The target is a HAD hydrolase, with this sequence: MSEDSSDWVGVDFDSTLAYLDEWQGKFHLGKPIPAMVAFVRSLLEQGKEVRVMTARVCPDPDYTEEELEEIHRLIEDWTEEHIGTRLSATCMKDRYMIALFDDKAFHVTPNTGIVHIPEDE

The starting binder is a nanobody, numbered sequentially rather than by an antibody scheme: EVQLLESGGGEVQPGGSLRLSCAASGSSISNSVLSWYRQAPGKQREWVSTITSSGEKVYAESVKGRFTISRDNAKNTLYLQMSSLRAEDTAVYYCARFDIGSGSRIPFSQYWGQGTLVTVKP

Predicted starting complex, target first:
């Protein structure tokens, strides 16, 4: 099999996969957003690798390595429970990320400088 | 060219029922993720329900038990059966189609219909 199998789709966590009203600490994960959970399950059904792309797992001077490991586990457990598949989390975009779904992202048409901003709502 | 056309909207009394249809053209919906959204005047567009290509159905909490999403791939059509309608269900209802691509480096396509109005009289 051709081994561009490292291609993956990034999906943000807070306000994208999980509700976020107010920050309640790095170990608190919100409830699943049903539309996005169904969307991610559809990606998986069609053979896409999905990773949770989140700042929650970024190294931080105030976090211990053990705390970062726990945050990874919490996200993985959350995805297993609500999506049905344990997904890896990352805070790093690499060359194999083919798409990103994120509440803070705007699309740019490649090579044109054309920025697409959703209608203000 | 993929197009989506909603129909079945109209005026109904509280407690009534309507069936919305979304006819797709240009390509088969068999592998599509299909959704209904709605937008009341002056409000943000709100997700209502999604049906996946495998037939999994999910609903917004506000419509669970009252609305049923379904698809007929042979007719290339998405449906929303609405019952026990309430005044807060008044909105323009849009179907949305999301295709997960495999043939190009553009992995996703999304299409929207133009909407059909549902009015539940106060």

All structures and outcomes here come from comparing computed models of the complex, and none has been measured.

The first variant carries V33H in the binder's CDR1, and predicted affinity increases. Val33 only grazes target Ser42, whereas His33 rests against Ala38, Phe39 and Ser42 on a target helix and hydrogen bonds to Ser42. A ring with polar nitrogens seems to suit this partly greasy, partly polar patch. Binder Asn31 loses its backbone hydrogen bond to target Gln46, but CDR2 gains contacts: Thr50 meets target Ala38, and Thr52 and Ser53 bond to target Glu45. This variant becomes the baseline, the design that later substitutions are made on and compared with.

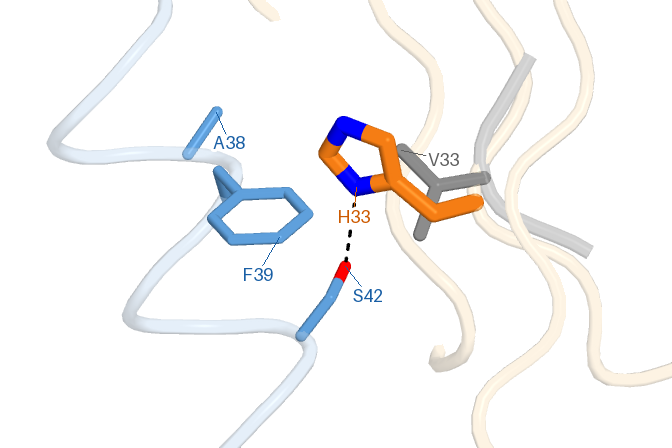
V33H is shown with the old side chain in gray, the new one in orange, and target Ala38, Phe39 and Ser42 in blue. These views use one predicted model apiece and draw its polar contacts as dashes; a bond that most other predictions lack is treated as absent in the text.

With S109P in CDR3, the design ranks far lower. Ser109 has no lasting contact with the target, and the variant cannot be placed reliably, so contacts do not explain the drop. Proline restricts the backbone and may distort the loop beside binder Phe108.

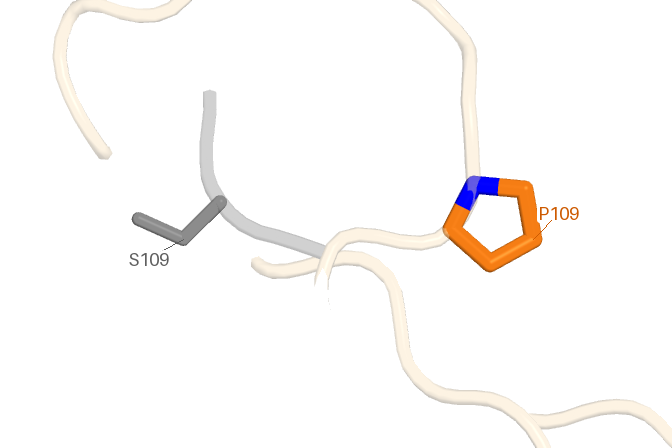
S109P is laid onto the baseline's pose, with no target residue near enough to draw.

H33I in CDR1 lowers predicted affinity. Isoleucine still lies against target Phe39 and Ser42, but it misses Ala38, and its side chain cannot hydrogen bond. Binder Asn31 recovers its bond to target Gln46, while the CDR2 contacts that arrived with histidine disappear. His33 stays.

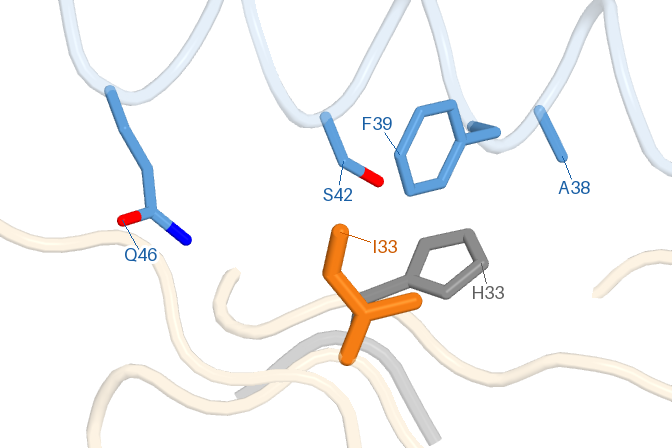
H33I is shown with target Ala38, Phe39, Ser42 and Gln46.

N31R/F98V changes CDR1 and CDR3 together, and the variant ranks higher. Where Asn31 only brushes target Gln46, Arg31 hydrogen bonds to it through both backbone and side chain. Val98 keeps the contact of Phe98 with target Phe39 but gives up Phe101, and binder Phe108 now reaches Phe39 too. The gain could come from the new bonds, the repacking or both. Both substitutions enter the baseline.

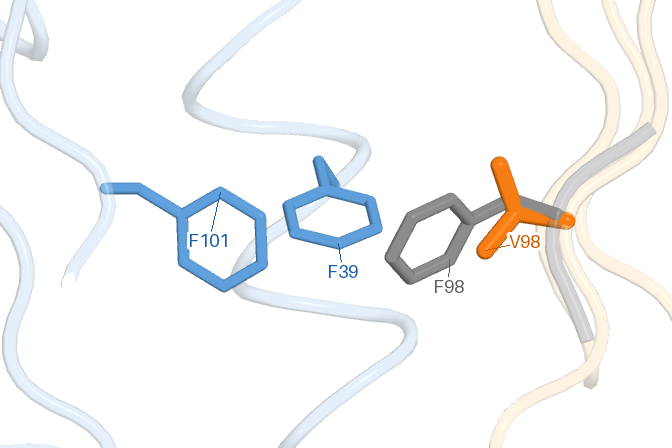
F98V is shown with target Phe39 and Phe101.

Predicted affinity decreases with I100G in CDR3. Ile100 fits against target Ser42, Leu43, Gln46 and Lys48, while glycine retains only a faint touch on Gln46. Nearby packing also shifts, with binder Phe108 trading target Phe39 for Lys48. The branched side chain probably fills a space that glycine leaves empty, and Ile100 is kept.

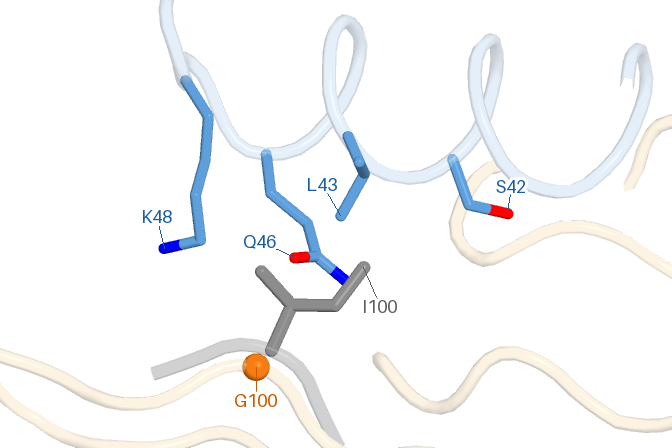
I100G is shown with target Ser42, Leu43, Gln46 and Lys48.

The variant T50V/S104V, in CDR2 and CDR3, ranks lower. Thr50 sits against target Ala38, which Val50 hardly reaches. Ser104 lies against target Ile98, whereas Val104 merely skims Met1. Binder Pro107 takes up the Ile98 contact, but binder Ser53 loses its backbone bond to target Glu45 and its packing with Gln46. Added hydrophobicity brings no closer fit at either site, though the cost cannot be assigned to one substitution. Neither is retained.

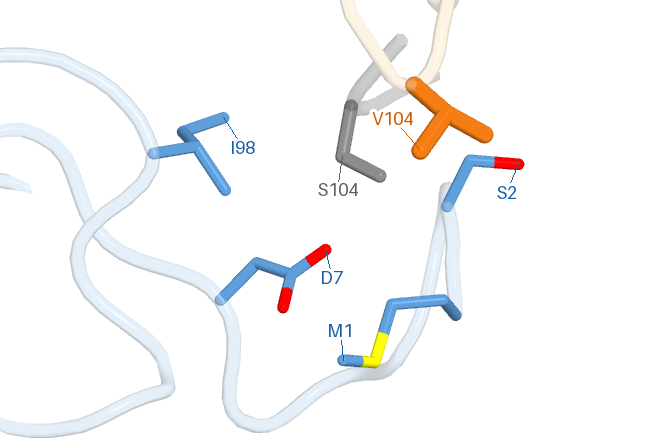
S104V is shown with target Met1, Ser2, Asp7 and Ile98.

H33I returns, now on the baseline containing Arg31 and Val98, and predicted affinity is again lower. Position 33 loses its contact with target Ala38 and its hydrogen bond to Ser42. Binder Val58 picks up Ala38, but Thr50, Thr52 and Ser53 in CDR2 all lose contacts with the helix. The preference for histidine thus holds in both backgrounds.

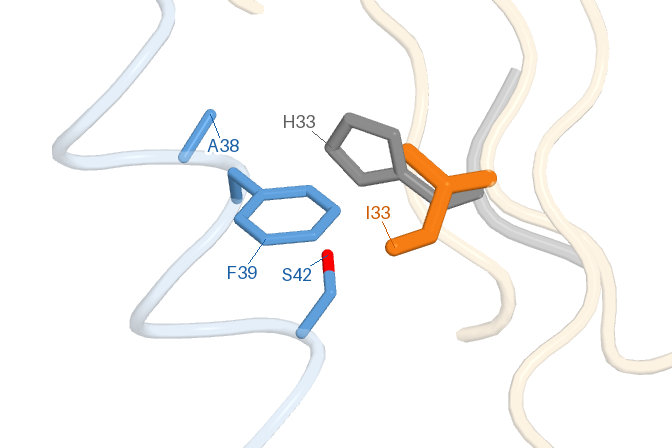
H33I is shown with target Ala38, Phe39 and Ser42.

S53Q in CDR2 leaves predicted affinity about the same. Ser53 makes backbone hydrogen bonds with target Ser42 and Glu45 and lies against Ser42 and Gln46. Gln53 keeps the Glu45 bond and forms one to Gln46, but lets go of Ser42. This looks like an even exchange, and the baseline keeps serine.

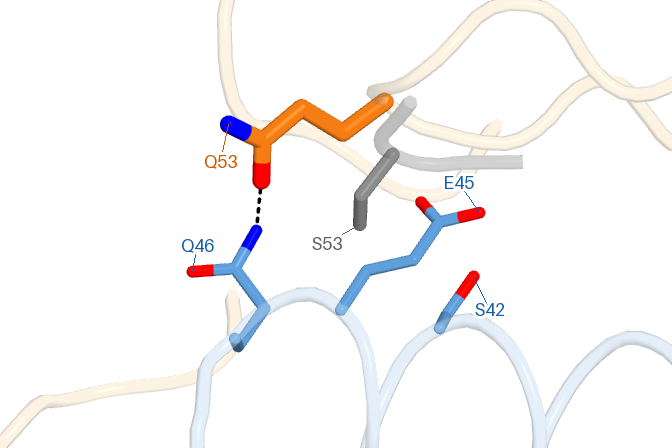
S53Q is shown with target Ser42, Glu45 and Gln46.

With F108L in CDR3, predicted affinity decreases. Phe108 nestles among target Val9, Phe39, Leu43, Ala99 and Phe101, a hydrophobic patch where helix meets strands. Leu108 reaches only Phe101. Leucine is also hydrophobic, so the size and flat shape of the ring are probably what let phenylalanine span the patch. Phe108 remains.

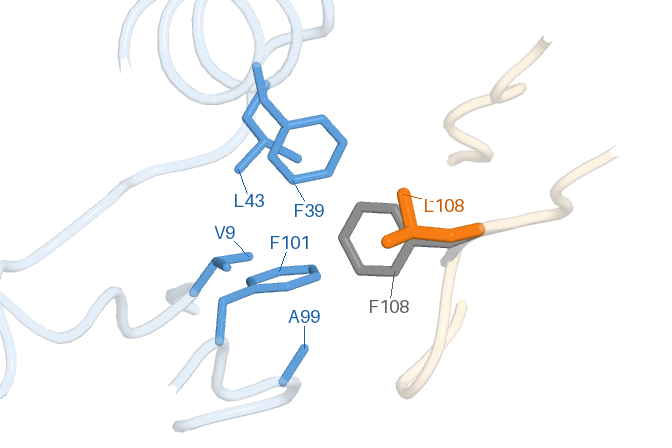
F108L is shown with target Val9, Phe39, Leu43, Ala99 and Phe101.

S104P, also in CDR3, ranks about level with the baseline. The contact of Ser104 with target Ile98 disappears, and proline makes no stable one in its place. That contact appears to contribute little, and the loop seems to accept proline here more readily than at position 109. The substitution is not carried forward.

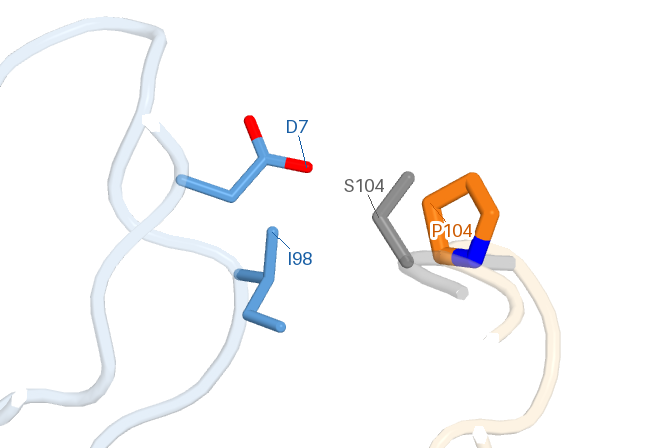
S104P is shown with target Asp7 and Ile98.

H33V restores the starting residue in CDR1, and the variant ranks lower. Valine makes only glancing contact with target Phe39 and Ser42, with no hydrogen bond. Binder Val58 gains target Pro34 and Ala38, but binder Thr50, Thr52 and Ser53 lose contacts as they do with isoleucine. This suggests that His33 also helps seat CDR2 on the helix.

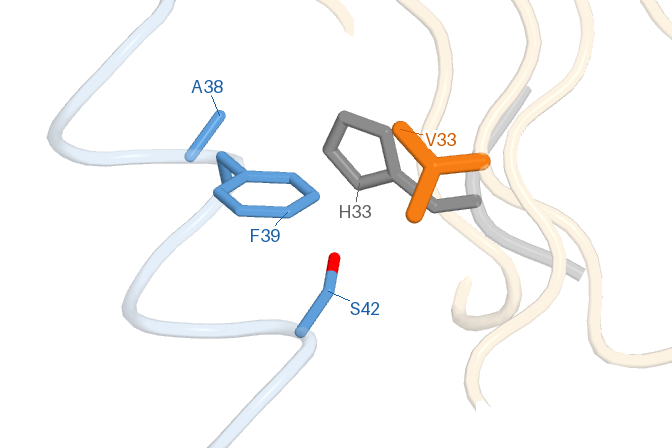
H33V is shown with target Ala38, Phe39 and Ser42.

For R31F/H33Y, both in CDR1, predicted affinity is far lower. Phe31 scarcely meets target Gln46, losing the hydrogen bonds of Arg31. Tyr33 covers target Ala38 and Phe39, but bonds to the backbone of Ala35 instead of to Ser42, and the same CDR2 contacts are lost. Either substitution or both could account for the drop, and the baseline stands.

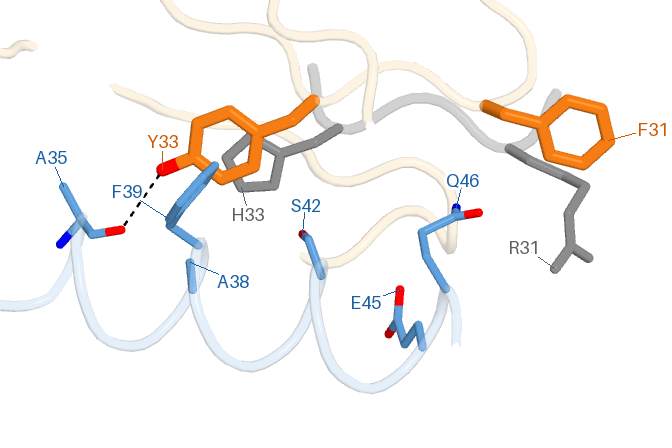
R31F/H33Y is shown with target Ala35, Ala38, Phe39, Ser42, Glu45 and Gln46.

H33Y/E56Q, spanning CDR1 and CDR2, also ranks far lower. Tyr33 touches target Ala38, Phe39 and Ser42 as histidine does, but its hydrogen bond again goes to the Ala35 backbone, and CDR2 again loses contacts. Gln56 replaces the salt bridge between Glu56 and target Arg41 with a hydrogen bond, while removing a negative charge near target Glu45. Tyrosine is common to both of these steep drops, but it is never tested alone, so its share is uncertain.

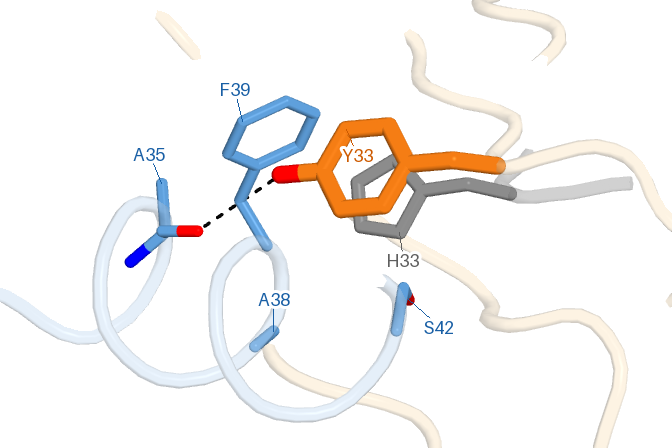
H33Y is shown with target Ala35, Ala38, Phe39 and Ser42.

Predicted affinity is essentially unchanged by T52Q in CDR2. Like threonine, glutamine rests on target Ala38 and hydrogen bonds to Glu45, and its longer side chain also reaches Arg41. Either polar residue apparently serves, and Thr52 stays.

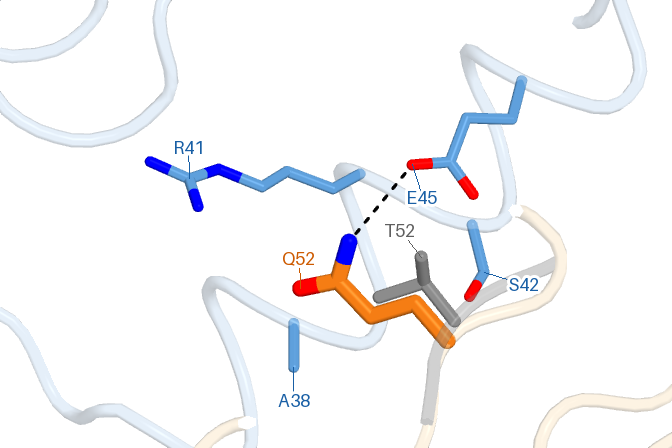
T52Q is shown with target Ala38, Arg41, Ser42 and Glu45.

H33F in CDR1 gives a lower predicted affinity. Phenylalanine keeps a ring against target Ala38 and Phe39 but loses Ser42, and binder Thr50, Thr52 and Ser53 once more shed contacts. An aromatic ring alone therefore seems insufficient. Of the residues tried here, only histidine hydrogen bonds to target Ser42.

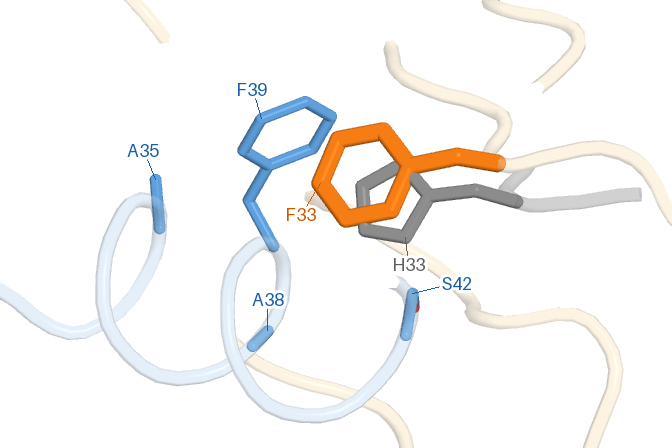
H33F is shown with target Ala35, Ala38, Phe39 and Ser42.

The CDR3 variant G101E ranks about the same as the baseline. Glu101 preserves the backbone hydrogen bond that glycine makes to target Lys48, but forms no salt bridge with it despite the opposite charges. A contact made through the backbone plausibly depends little on the side chain. Glycine is kept.

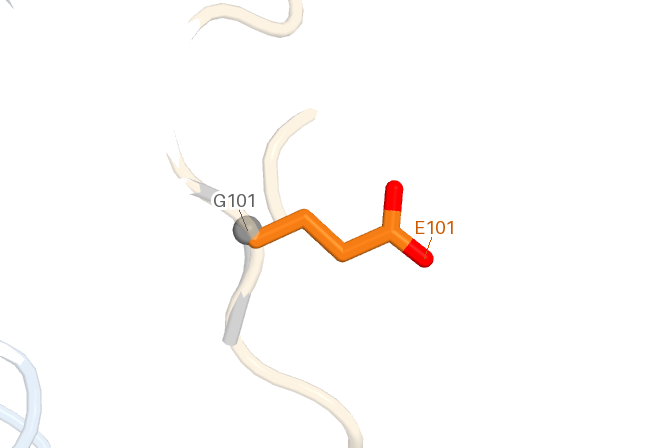
G101E is shown with no target residue near enough to draw.

With V58W in CDR2, predicted affinity increases. Val58 only grazes target Ala38, while the broad indole of Trp58 lies across Val37 and Ala38. Binder Ser53 loses its backbone bond to target Ser42 and its packing with Gln46, but covering more nonpolar helix surface seems to outweigh that. Trp58 joins the baseline.

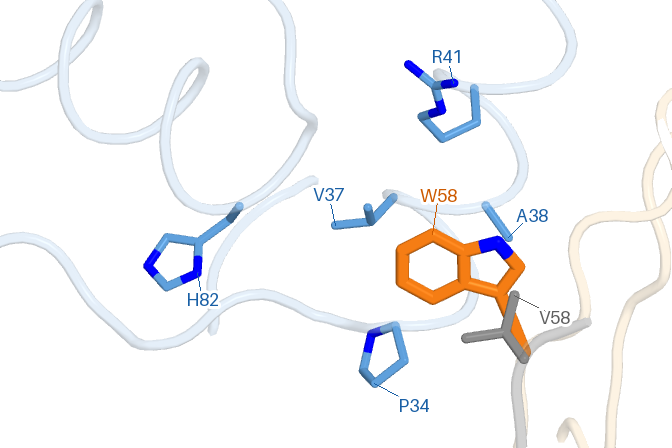
V58W is shown with target Pro34, Val37, Ala38, Arg41 and His82.

G101W in CDR3 makes no appreciable difference to predicted affinity. The backbone bond to target Lys48 persists, and the indole adds no contact. Binder Ser104 loses target Ile98 and binder Phe108 loses target Val9, with no evident net cost. A large side chain presumably needs a surface within reach to help, and this one is not adopted.

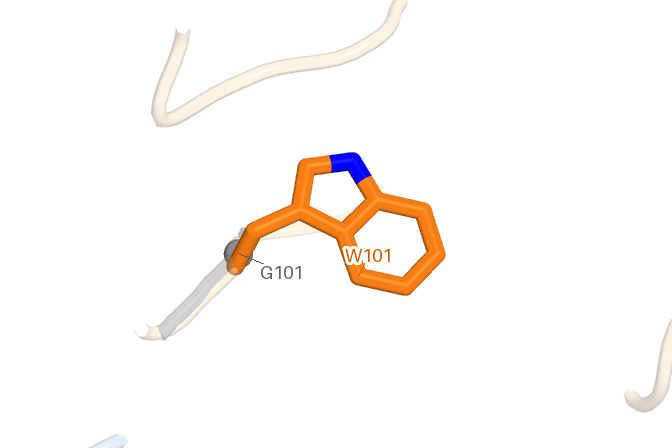
G101W is shown without target residues, as none is close enough to draw.

The best design carries N31R/V33H/V58W/F98V. It ranks far higher than the starting nanobody, and its interface is predicted with confidence. Its sequence is: EVQLLESGGGEVQPGGSLRLSCAASGSSISRSHLSWYRQAPGKQREWVSTITSSGEKWYAESVKGRFTISRDNAKNTLYLQMSSLRAEDTAVYYCARVDIGSGSRIPFSQYWGQGTLVTVKP

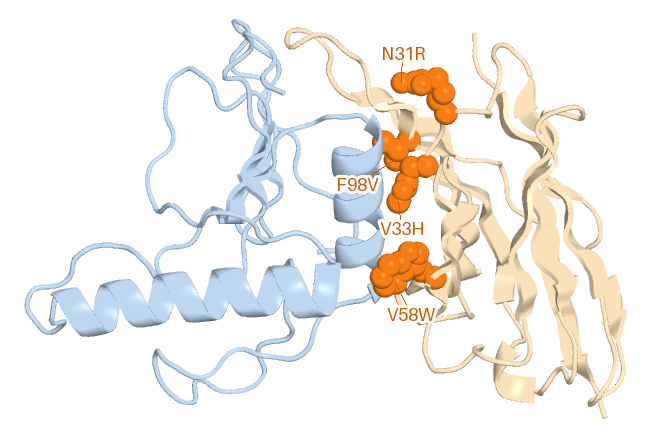
The final complex is shown with the target in pale blue, the binder in pale orange, and the side chains of N31R/V33H/V58W/F98V as orange spheres.

The predictions favor a binder that follows the target helix from Pro34 to Gln46, matching nonpolar stretches with packing and polar ones with hydrogen bonds. At the center they favor histidine at binder position 33, which covers target Ala38 and Phe39 while bonding to Ser42. Around it they favor substantial hydrophobic side chains: Trp58 on target Val37 and Ala38, Ile100 near the end of the helix, and Phe108 in the patch between helix and strands. Framework Trp47 covers target Pro34 and Ala35, though it is never varied.

Along the polar side, the favored design presents hydrogen bonding residues at positions 52 to 54 to target Glu45 and Gln46, with glutamine tolerated at 52 or 53, and pairs Glu56 with target Arg41. Binder Arg31, bonded to target Gln46, and Val98, against target Phe39, are supported only as a pair. Binder position 101 accepts glutamate or tryptophan without benefit.

The predictions argue against replacing binder His33 with a purely hydrophobic residue, stripping the side chain from Ile100, shrinking Phe108 to leucine, or placing proline at 109. They also disfavor T50V/S104V and both combinations containing Tyr33. Added bulk is favored where it reaches nonpolar target surface and leaves the hydrogen bond from His33 to target Ser42 in place.